# Mutations in a minibinder against a bacterial IS200-like transposase domain

Our target is a bacterial transposase IS200-like domain-containing protein.

Target sequence: MGMEYWRKSIRLNGWDYRFPAFYFITICTKNRNHYFGEIRDGVTGLSEQGCAAWYFWNQIPVHFDNVKLDAFVVMPNHVHGIIQIIPDENGIYISKNDDVESRHGVILHHRREFGKPISKSLSVICNQYKGAVTRWCNQKNYEFAWQSRFYDHIIRNEKSLQNIRQYIEMNPVNWKSGRQQDISSRF

Starting minibinder, 65 residues: MIEVSLDEKGFLQATSKSGIEFEAWEEDGEAVARSDNPKVGPRVTNSDLDPFKFMMLLLRRLDSQ

Computed backbone of the complex, before any changes:
């Protein structure tokens, strides 16, 4: 996805990253160091840091009950995953406790952010994941650091979802087949 | 190279760099591991580590020789 004004921002302007959707996520290691292992013959061999990156991704639904995991891969210097954020049981943004004069969207955002049970935005989920991996590596005295922020793409239709699933599945096989796999610009 | 997965019961499946396969899970608050390979054995437990940490400890031991 080569959008001319694509930004490395952790949120798109105006999008509520708590909104139910499929999200394609890429998180890179600092300096693209190969902390997570190596690939031989299209198969990823994980380092201990790579095992942690795999494990804590699979634990995300334990900590966030409105999240389902889809495709996921650990590459030597990054991870790719699809997270589905699911509507809560009411499916409705909570009550509109407005003051009379406020723009409705702004006030709802502030109240949801301030008083609501658990912020479940994509940013919260990914930062807690990154933090869990980092804490584990630090406790083991493993050298490890993430690049700051992460890349995300809102998956808007079934065709794109299937294409991204296949891209993730084939990532280890394609590791040595071409140039740099900077995928933030492809989607 | 280390390989890891989860089976349908949620048990951790691991293969060490030396090719030793074992599985790990939790029973009664303890981490448990099992392998047909005698370097792990048919049942080993750890009461201080969760199954993932126990799996990583075993992987390190198996690969350090």
């Amino acid at each position: 996805m080569g959008m001319e004004y694509w930004r490395k921002s952790i949120r798109l302007n105006g999008w509520d990253y708590r909104f139910p959707a499929f999200y394609f996520i890429t998180i890179c290691t600092k300096n693209r160091n190969h902390y997570f292992g190596e690939i031989r013959d299209g198969v990823t061999g994980l380092s201990e840091q790579g095992c942690a990156a795999w494990y804590f991704w699979n634990q995300i639904p334990v900590h966030f009950d409105n999240v389902k995991l889809d495709a996921f891969v650990v590459m030597p210097n990054h991870v790719h995953g699809i997270i589905q954020i699911i509507p809560d049981e009411n499916g409705i943004y909570i009550s509109k406790n407005d003051d009379v004069e406020s723009r409705h969207g702004v006030i709802l955002h502030h109240r949801r952010e301030f008083g609501k049970p658990i912020s479940k935005s994509l940013s919260v989920i990914c930062n807690q994941y990154k933090g869990a991996v980092t804490r584990w590596c630090n406790q083991k005295n493993y050298e490890f650091a993430w690049q700051s922020r992460f890349y995300d793409h809102i998956i808007r239709n079934e065709k794109s979802l299937q294409n991204i699933r296949q891209y993730i599945e084939m990532n280890p096989v394609n590791w040595k087949s071409g140039r740099q796999q900077d995928i933030s610009s492809r989607f | 190279m280390i390989e890891v997965s989860l089976d349908e019961k949620g048990f951790l499946q691991a293969t060490s760099k030396s090719g030793i396969e074992f599985e790990a899970w939790e029973e009664d608050g303890e981490a448990v591991a099992r392998s047909d390979n005698p370097k792990v054995g048919p049942r080993v437990t750890n009461s201080d580590l969760d199954p993932f940490k126990f799996m990583m400890l075993l992987l390190r031991r198996l690969d350090s020789q």

Every structure and every change in binding here is a computer prediction, with nothing measured at the bench.

## F52L

We begin with F52L in the binder's helix, and predicted binding is weaker. In the starting design, this phenylalanine rests against the target's C51, A52, Y55 and W136, a hydrophobic patch with two aromatic rings. Leucine is also hydrophobic, but it is smaller and has no flat face to offer those rings. That may be the cost, though the variant cannot be placed reliably on the target. The start remains our working design.

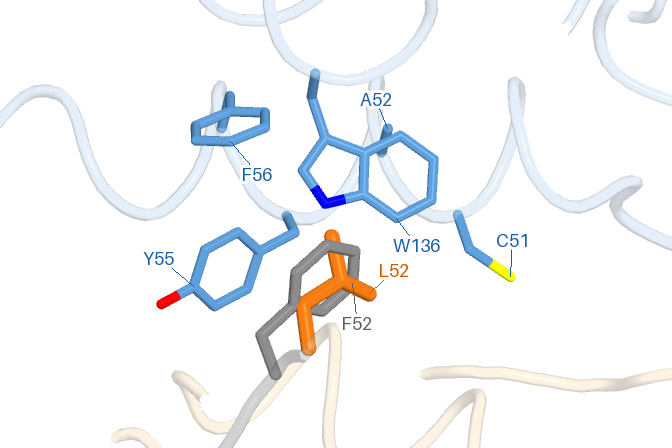
F52L, with the old side chain in gray, the new one in orange, and target residues C51, A52, Y55, F56 and W136 in blue. The close-ups each come from a single predicted structure, whose polar contacts are dashed; the text follows the consensus of the predictions, so the two can differ.

## R60L

Further along the helix, R60L is expected to hurt. The arginine forms a salt bridge with target E48 and a hydrogen bond to target Y142. Where the leucine ends up is uncertain, but a hydrocarbon side chain can supply neither interaction, so we keep R60.

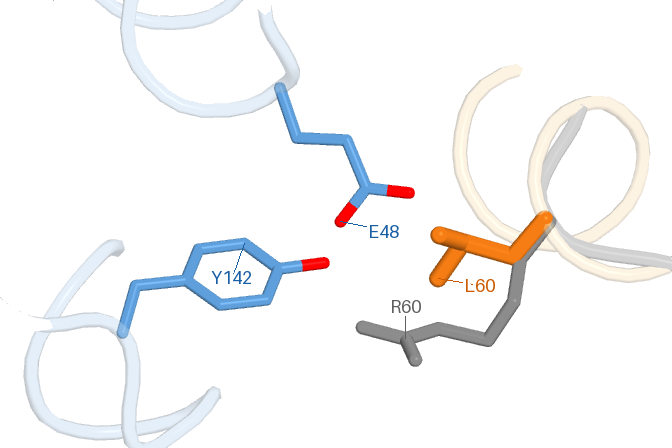
R60L near target E48 and Y142, with the variant superimposed on the earlier design's pose.

## V4I

On the binder's first strand, V4I is predicted to be tolerated, with essentially no change. Valine lies against target C51 and W54, and isoleucine is a similar branched side chain with one more carbon. The resemblance may explain the tie, although the variant's geometry is too uncertain to check. Valine stays.

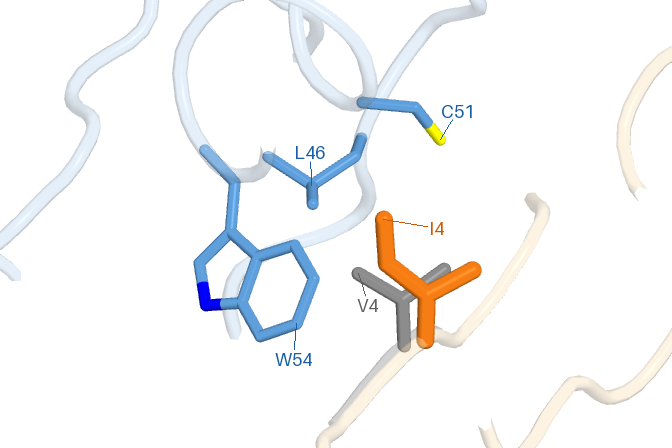
V4I beside target L46, C51 and W54.

## L6V

With L6V, on the same strand, computed binding goes down. Leucine reaches target W54 and N58. We have no dependable pose for the variant, but valine is shorter and may fall short of those partners. The working design keeps its leucine.

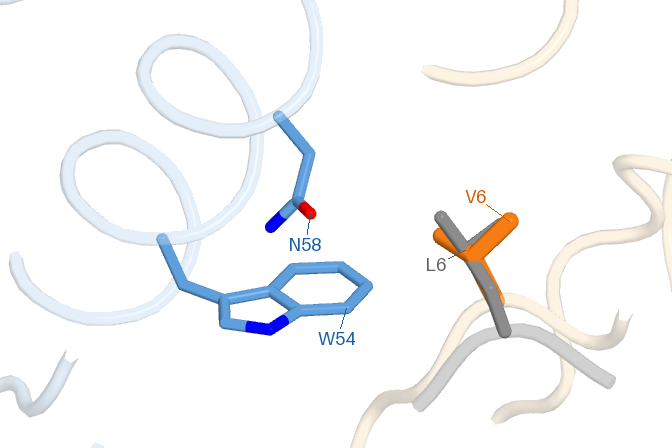
L6V with target W54 and N58.

## M56D

Back in the helix, M56D is predicted to be damaging. Methionine fits against target E48, C51 and W136, while the aspartate variant has no clear placement. Think about what that spot would offer a carboxylate: largely nonpolar surroundings and a negative neighbour in E48. Either could plausibly account for the loss.

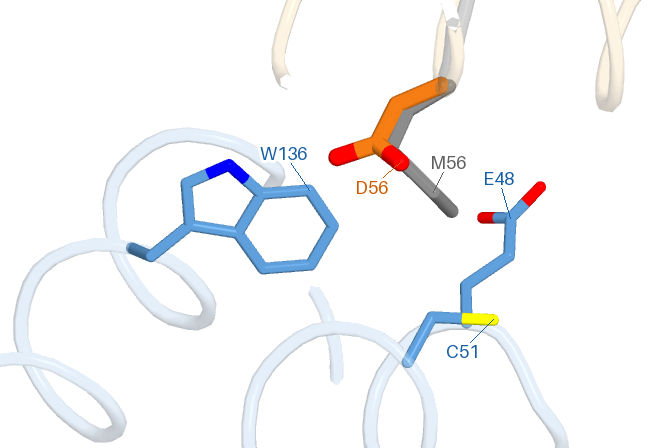
M56D among target E48, C51 and W136, with the variant overlaid on the earlier pose.

## F52G

The helix mutation F52G is inferior by the score. Glycine removes the whole side chain that meets target C51, A52, Y55 and W136, and it also tends to destabilize helices. The modelled complex is too unreliable to separate these effects. Our working design is still the starting sequence.

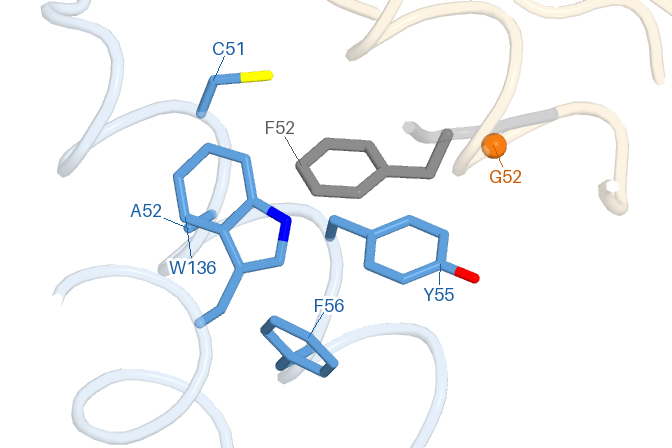
F52G facing target C51, A52, Y55, F56 and W136.

## K53D

K53D reverses a charge in the helix, and predicted binding is much stronger. The lysine only grazes target W136. Aspartate makes a hydrogen bond to that tryptophan and a salt bridge with target K140.

The chemistry is a natural match, since tryptophan has a ring NH to donate and K140 carries a positive charge. Elsewhere, binder R60 loses its salt bridge with target E48, so the new interactions apparently more than cover that loss. We carry K53D into the working design.

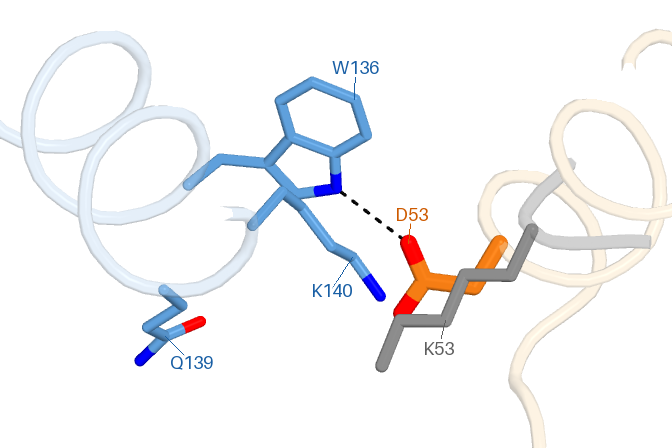
K53D with target W136, Q139 and K140.

## L12M

On the binder's second strand, L12M is predicted to be advantageous. Leucine in the working design contacts target W54 and Y55, and methionine contacts the same pair, so the partners alone do not explain the gain. Perhaps the flexible, unbranched chain settles more comfortably against the rings. L12M joins K53D in the working design.

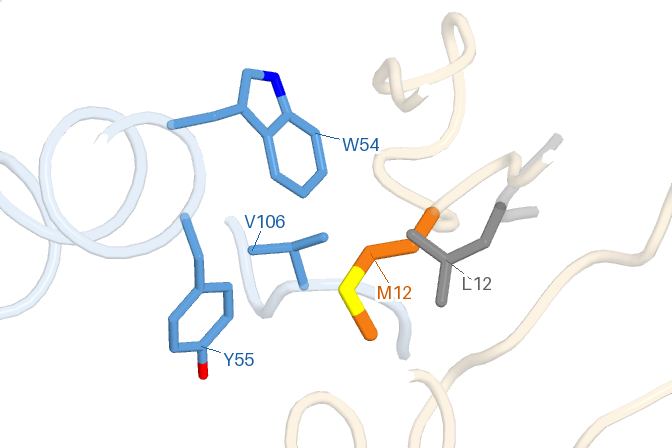
L12M alongside target W54, Y55 and V106.

## D53Q

Now take D53Q, for which computed binding goes down sharply. Aspartate's hydrogen bond to target W136 and its salt bridge with target K140 both disappear, and glutamine finds no consistent partner. Being longer and neutral, it seems poorly matched to this spot. Notice that binder R60 regains its salt bridge with target E48, yet that does not rescue the variant. D53 stays.

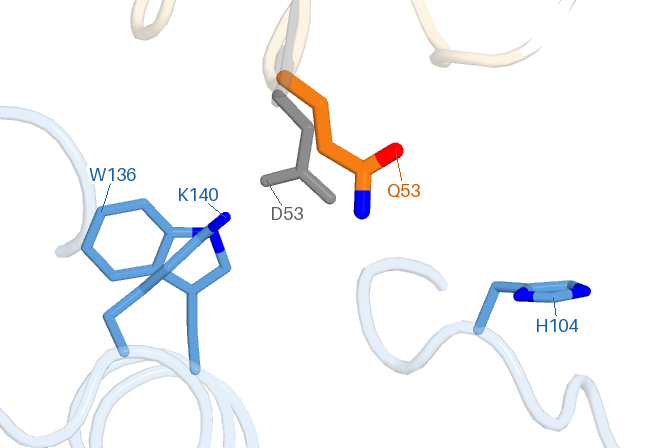
D53Q with target H104, W136 and K140.

## M1K

At the binder's N-terminal loop, M1K makes predicted binding weaker. Methionine lies against target E38 and G45. Lysine preserves both contacts and adds a salt bridge with E38, so the contacts leave the loss unexplained. An extra charge pair does not guarantee a gain, and we keep methionine.

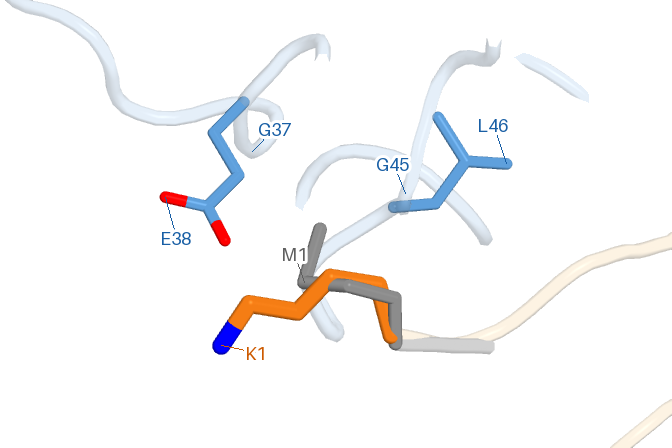
M1K near target G37, E38, G45 and L46.

## D53P

In the helix, D53P is predicted to be severely damaging. Proline still touches target W136, but it provides neither aspartate's hydrogen bond to that residue nor the salt bridge with target K140. Its ring also constrains the backbone, which could contribute. Simply touching the tryptophan appears to be a poor substitute for the polar interactions, and the working design is unchanged.

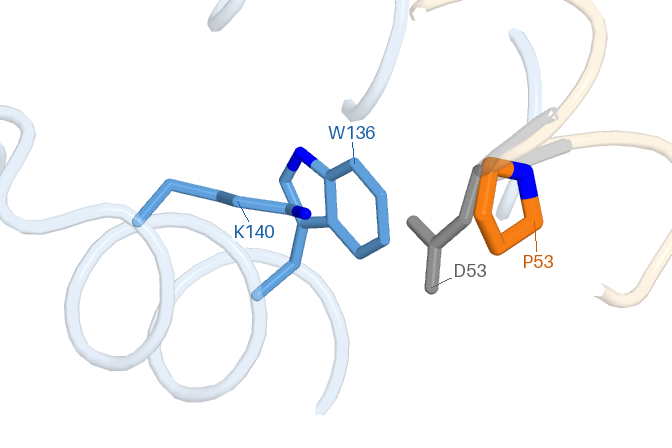
D53P beside target W136 and K140.

## E3R

E3R reverses a charge on the first strand, and computed binding goes up. Glutamate makes only glancing contact with target V43, and arginine just brushes V43 and T44. Such light contacts offer no clear explanation. A longer-range electrostatic effect is possible, since the target's acidic E38 is in this region, but that is conjecture. The working design now carries E3R, L12M and K53D.

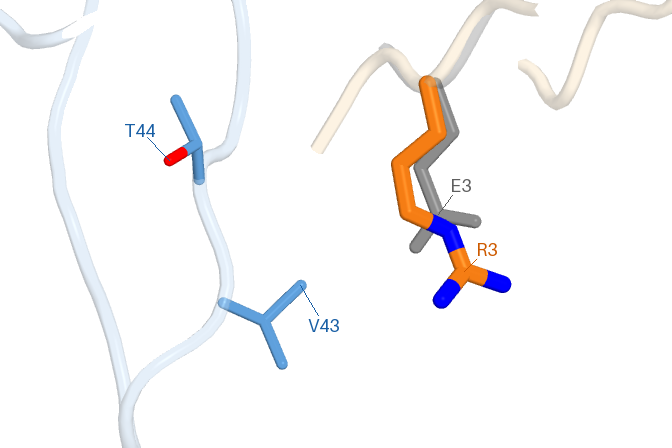
E3R next to target V43 and T44.

## D53H

Against this updated design, D53H is inferior by the score. Histidine retains the hydrogen bond to target W136 but gives up the salt bridge with target K140. In addition, binder R60 now sits close to the like charge of K140, and binder M12 loses contact with target Y55.

The surviving hydrogen bond may be why the drop is smaller than for glutamine or proline, though those were compared before E3R was added. We stay with aspartate.

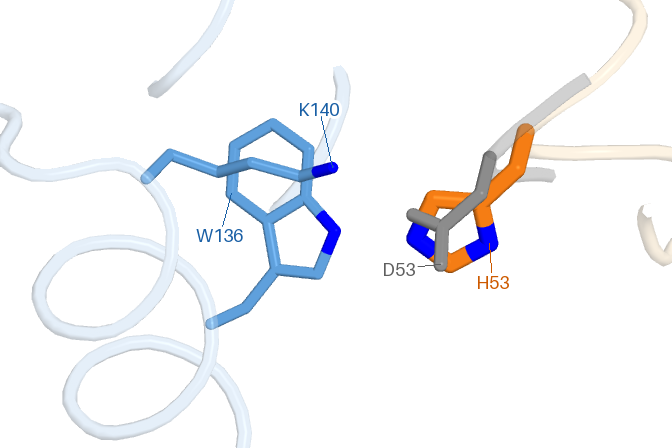
D53H with target W136 and K140.

## F52Y

F52Y adds a single hydroxyl group, and it is expected to hurt badly. The phenylalanine ring nestles among target C51, A52, Y55 and W136, whereas the tyrosine variant yields no trustworthy arrangement. The patch may lack room for the hydroxyl, or may bury it without a partner. Evidently an aromatic ring is not the only requirement, and F52 stays.

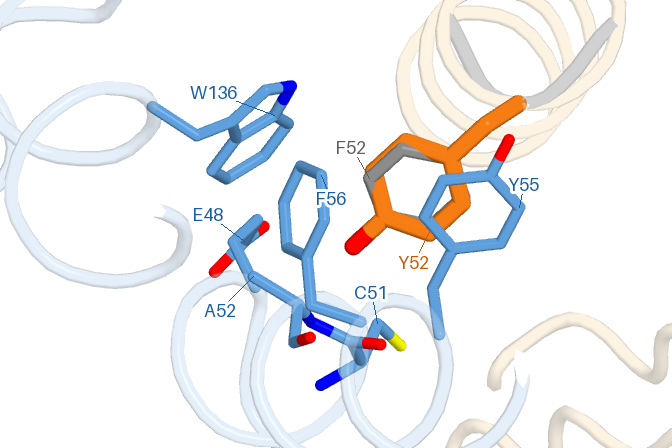
F52Y among target E48, C51, A52, Y55, F56 and W136, with the variant superimposed on the earlier pose.

## F52V

With F52V, predicted binding is far weaker. We cannot say how this variant sits, but valine is probably too short to span the patch from target C51 to W136 as phenylalanine does. Its branching next to the backbone also suits a helix poorly. Taken with leucine, glycine and tyrosine, it suggests a site that prefers a large, flat, fully nonpolar side chain.

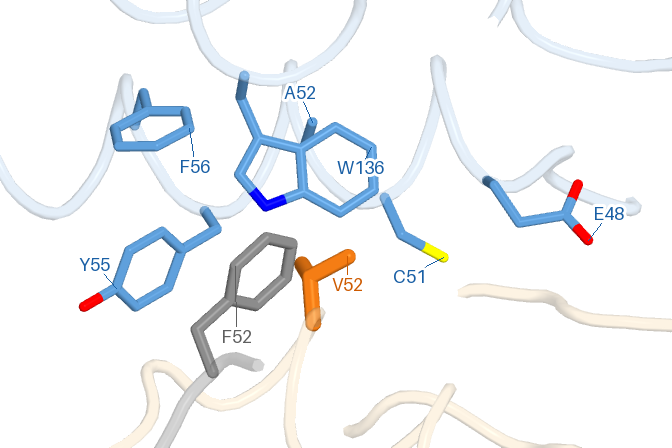
F52V facing target E48, C51, A52, Y55, F56 and W136.

## M55I

For M55I, also in the helix, computed binding goes down. Methionine only skims target W54, and isoleucine has no persistent contact with the target. The neighbours shift too: binder F52 picks up target F56, while binder M12 loses target Y55. This position may therefore act indirectly, through the way it supports other side chains. We keep M55.

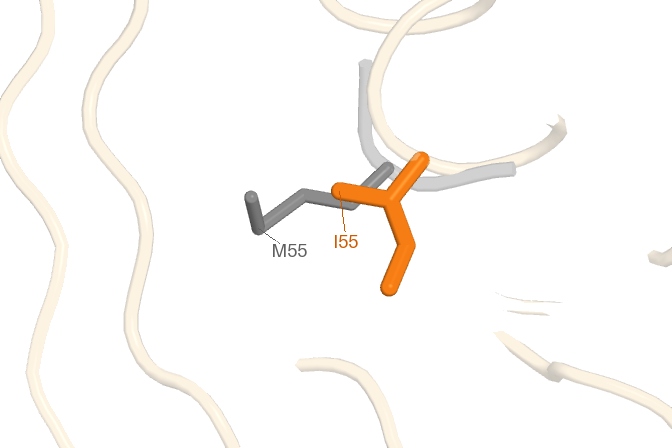
M55I, with the old binder overlaid on the new pose and no target residue near enough to draw.

## E3R, L12M and K53D together

The best design of the series combines E3R, L12M and K53D. Its predicted binding is much stronger than that of the start, and its interface is modelled with confidence.

Final sequence: MIRVSLDEKGFMQATSKSGIEFEAWEEDGEAVARSDNPKVGPRVTNSDLDPFDFMMLLLRRLDSQ

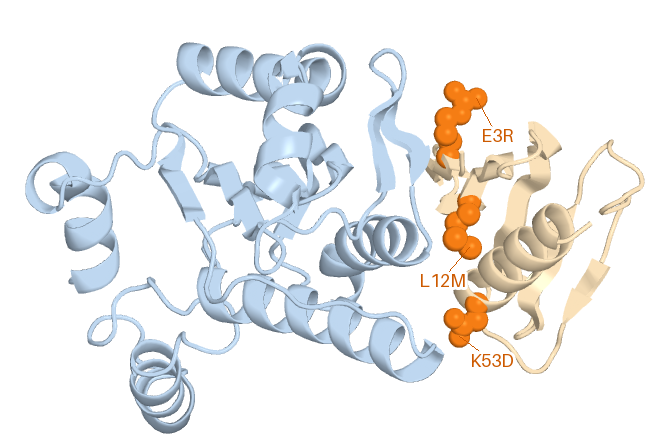
The whole final complex, with the target in pale blue, the binder in pale orange, and the side chains changed by E3R, L12M and K53D as orange spheres.

So what does this target want from a binder? Along the binder's helix, the predictions favor hydrophobic packing with an acidic residue right beside it. F52 covers target C51, A52, Y55 and W136, and binder M56 lies against target E48, C51 and W136. Aspartate at binder position 53, which gives the largest predicted gain, engages both W136 and K140 on the target.

Along the binder's strands, the predictions favor nonpolar side chains with enough reach. V4, L6 and M12 gather around target W54, with L6 extending to target N58 and M12 to target Y55. Position 4 tolerates isoleucine, and position 12 prefers methionine to leucine. Binder I2 makes a backbone hydrogen bond with target L46 and touches target C51, although no variant tests it. Methionine is preferred to lysine at binder position 1, against target E38 and G45, and arginine to glutamate at position 3, both for unclear reasons.

The predictions argue against shrinking binder F52 or giving it a hydroxyl, taking the negative charge from D53, putting one at position 56, or shortening L6. They also disfavor M55I and, at least in the starting design, R60L. Finally, judge a salt bridge by how the whole design fares, because in these models a new one accompanies a loss at position 1 and a large gain at position 53.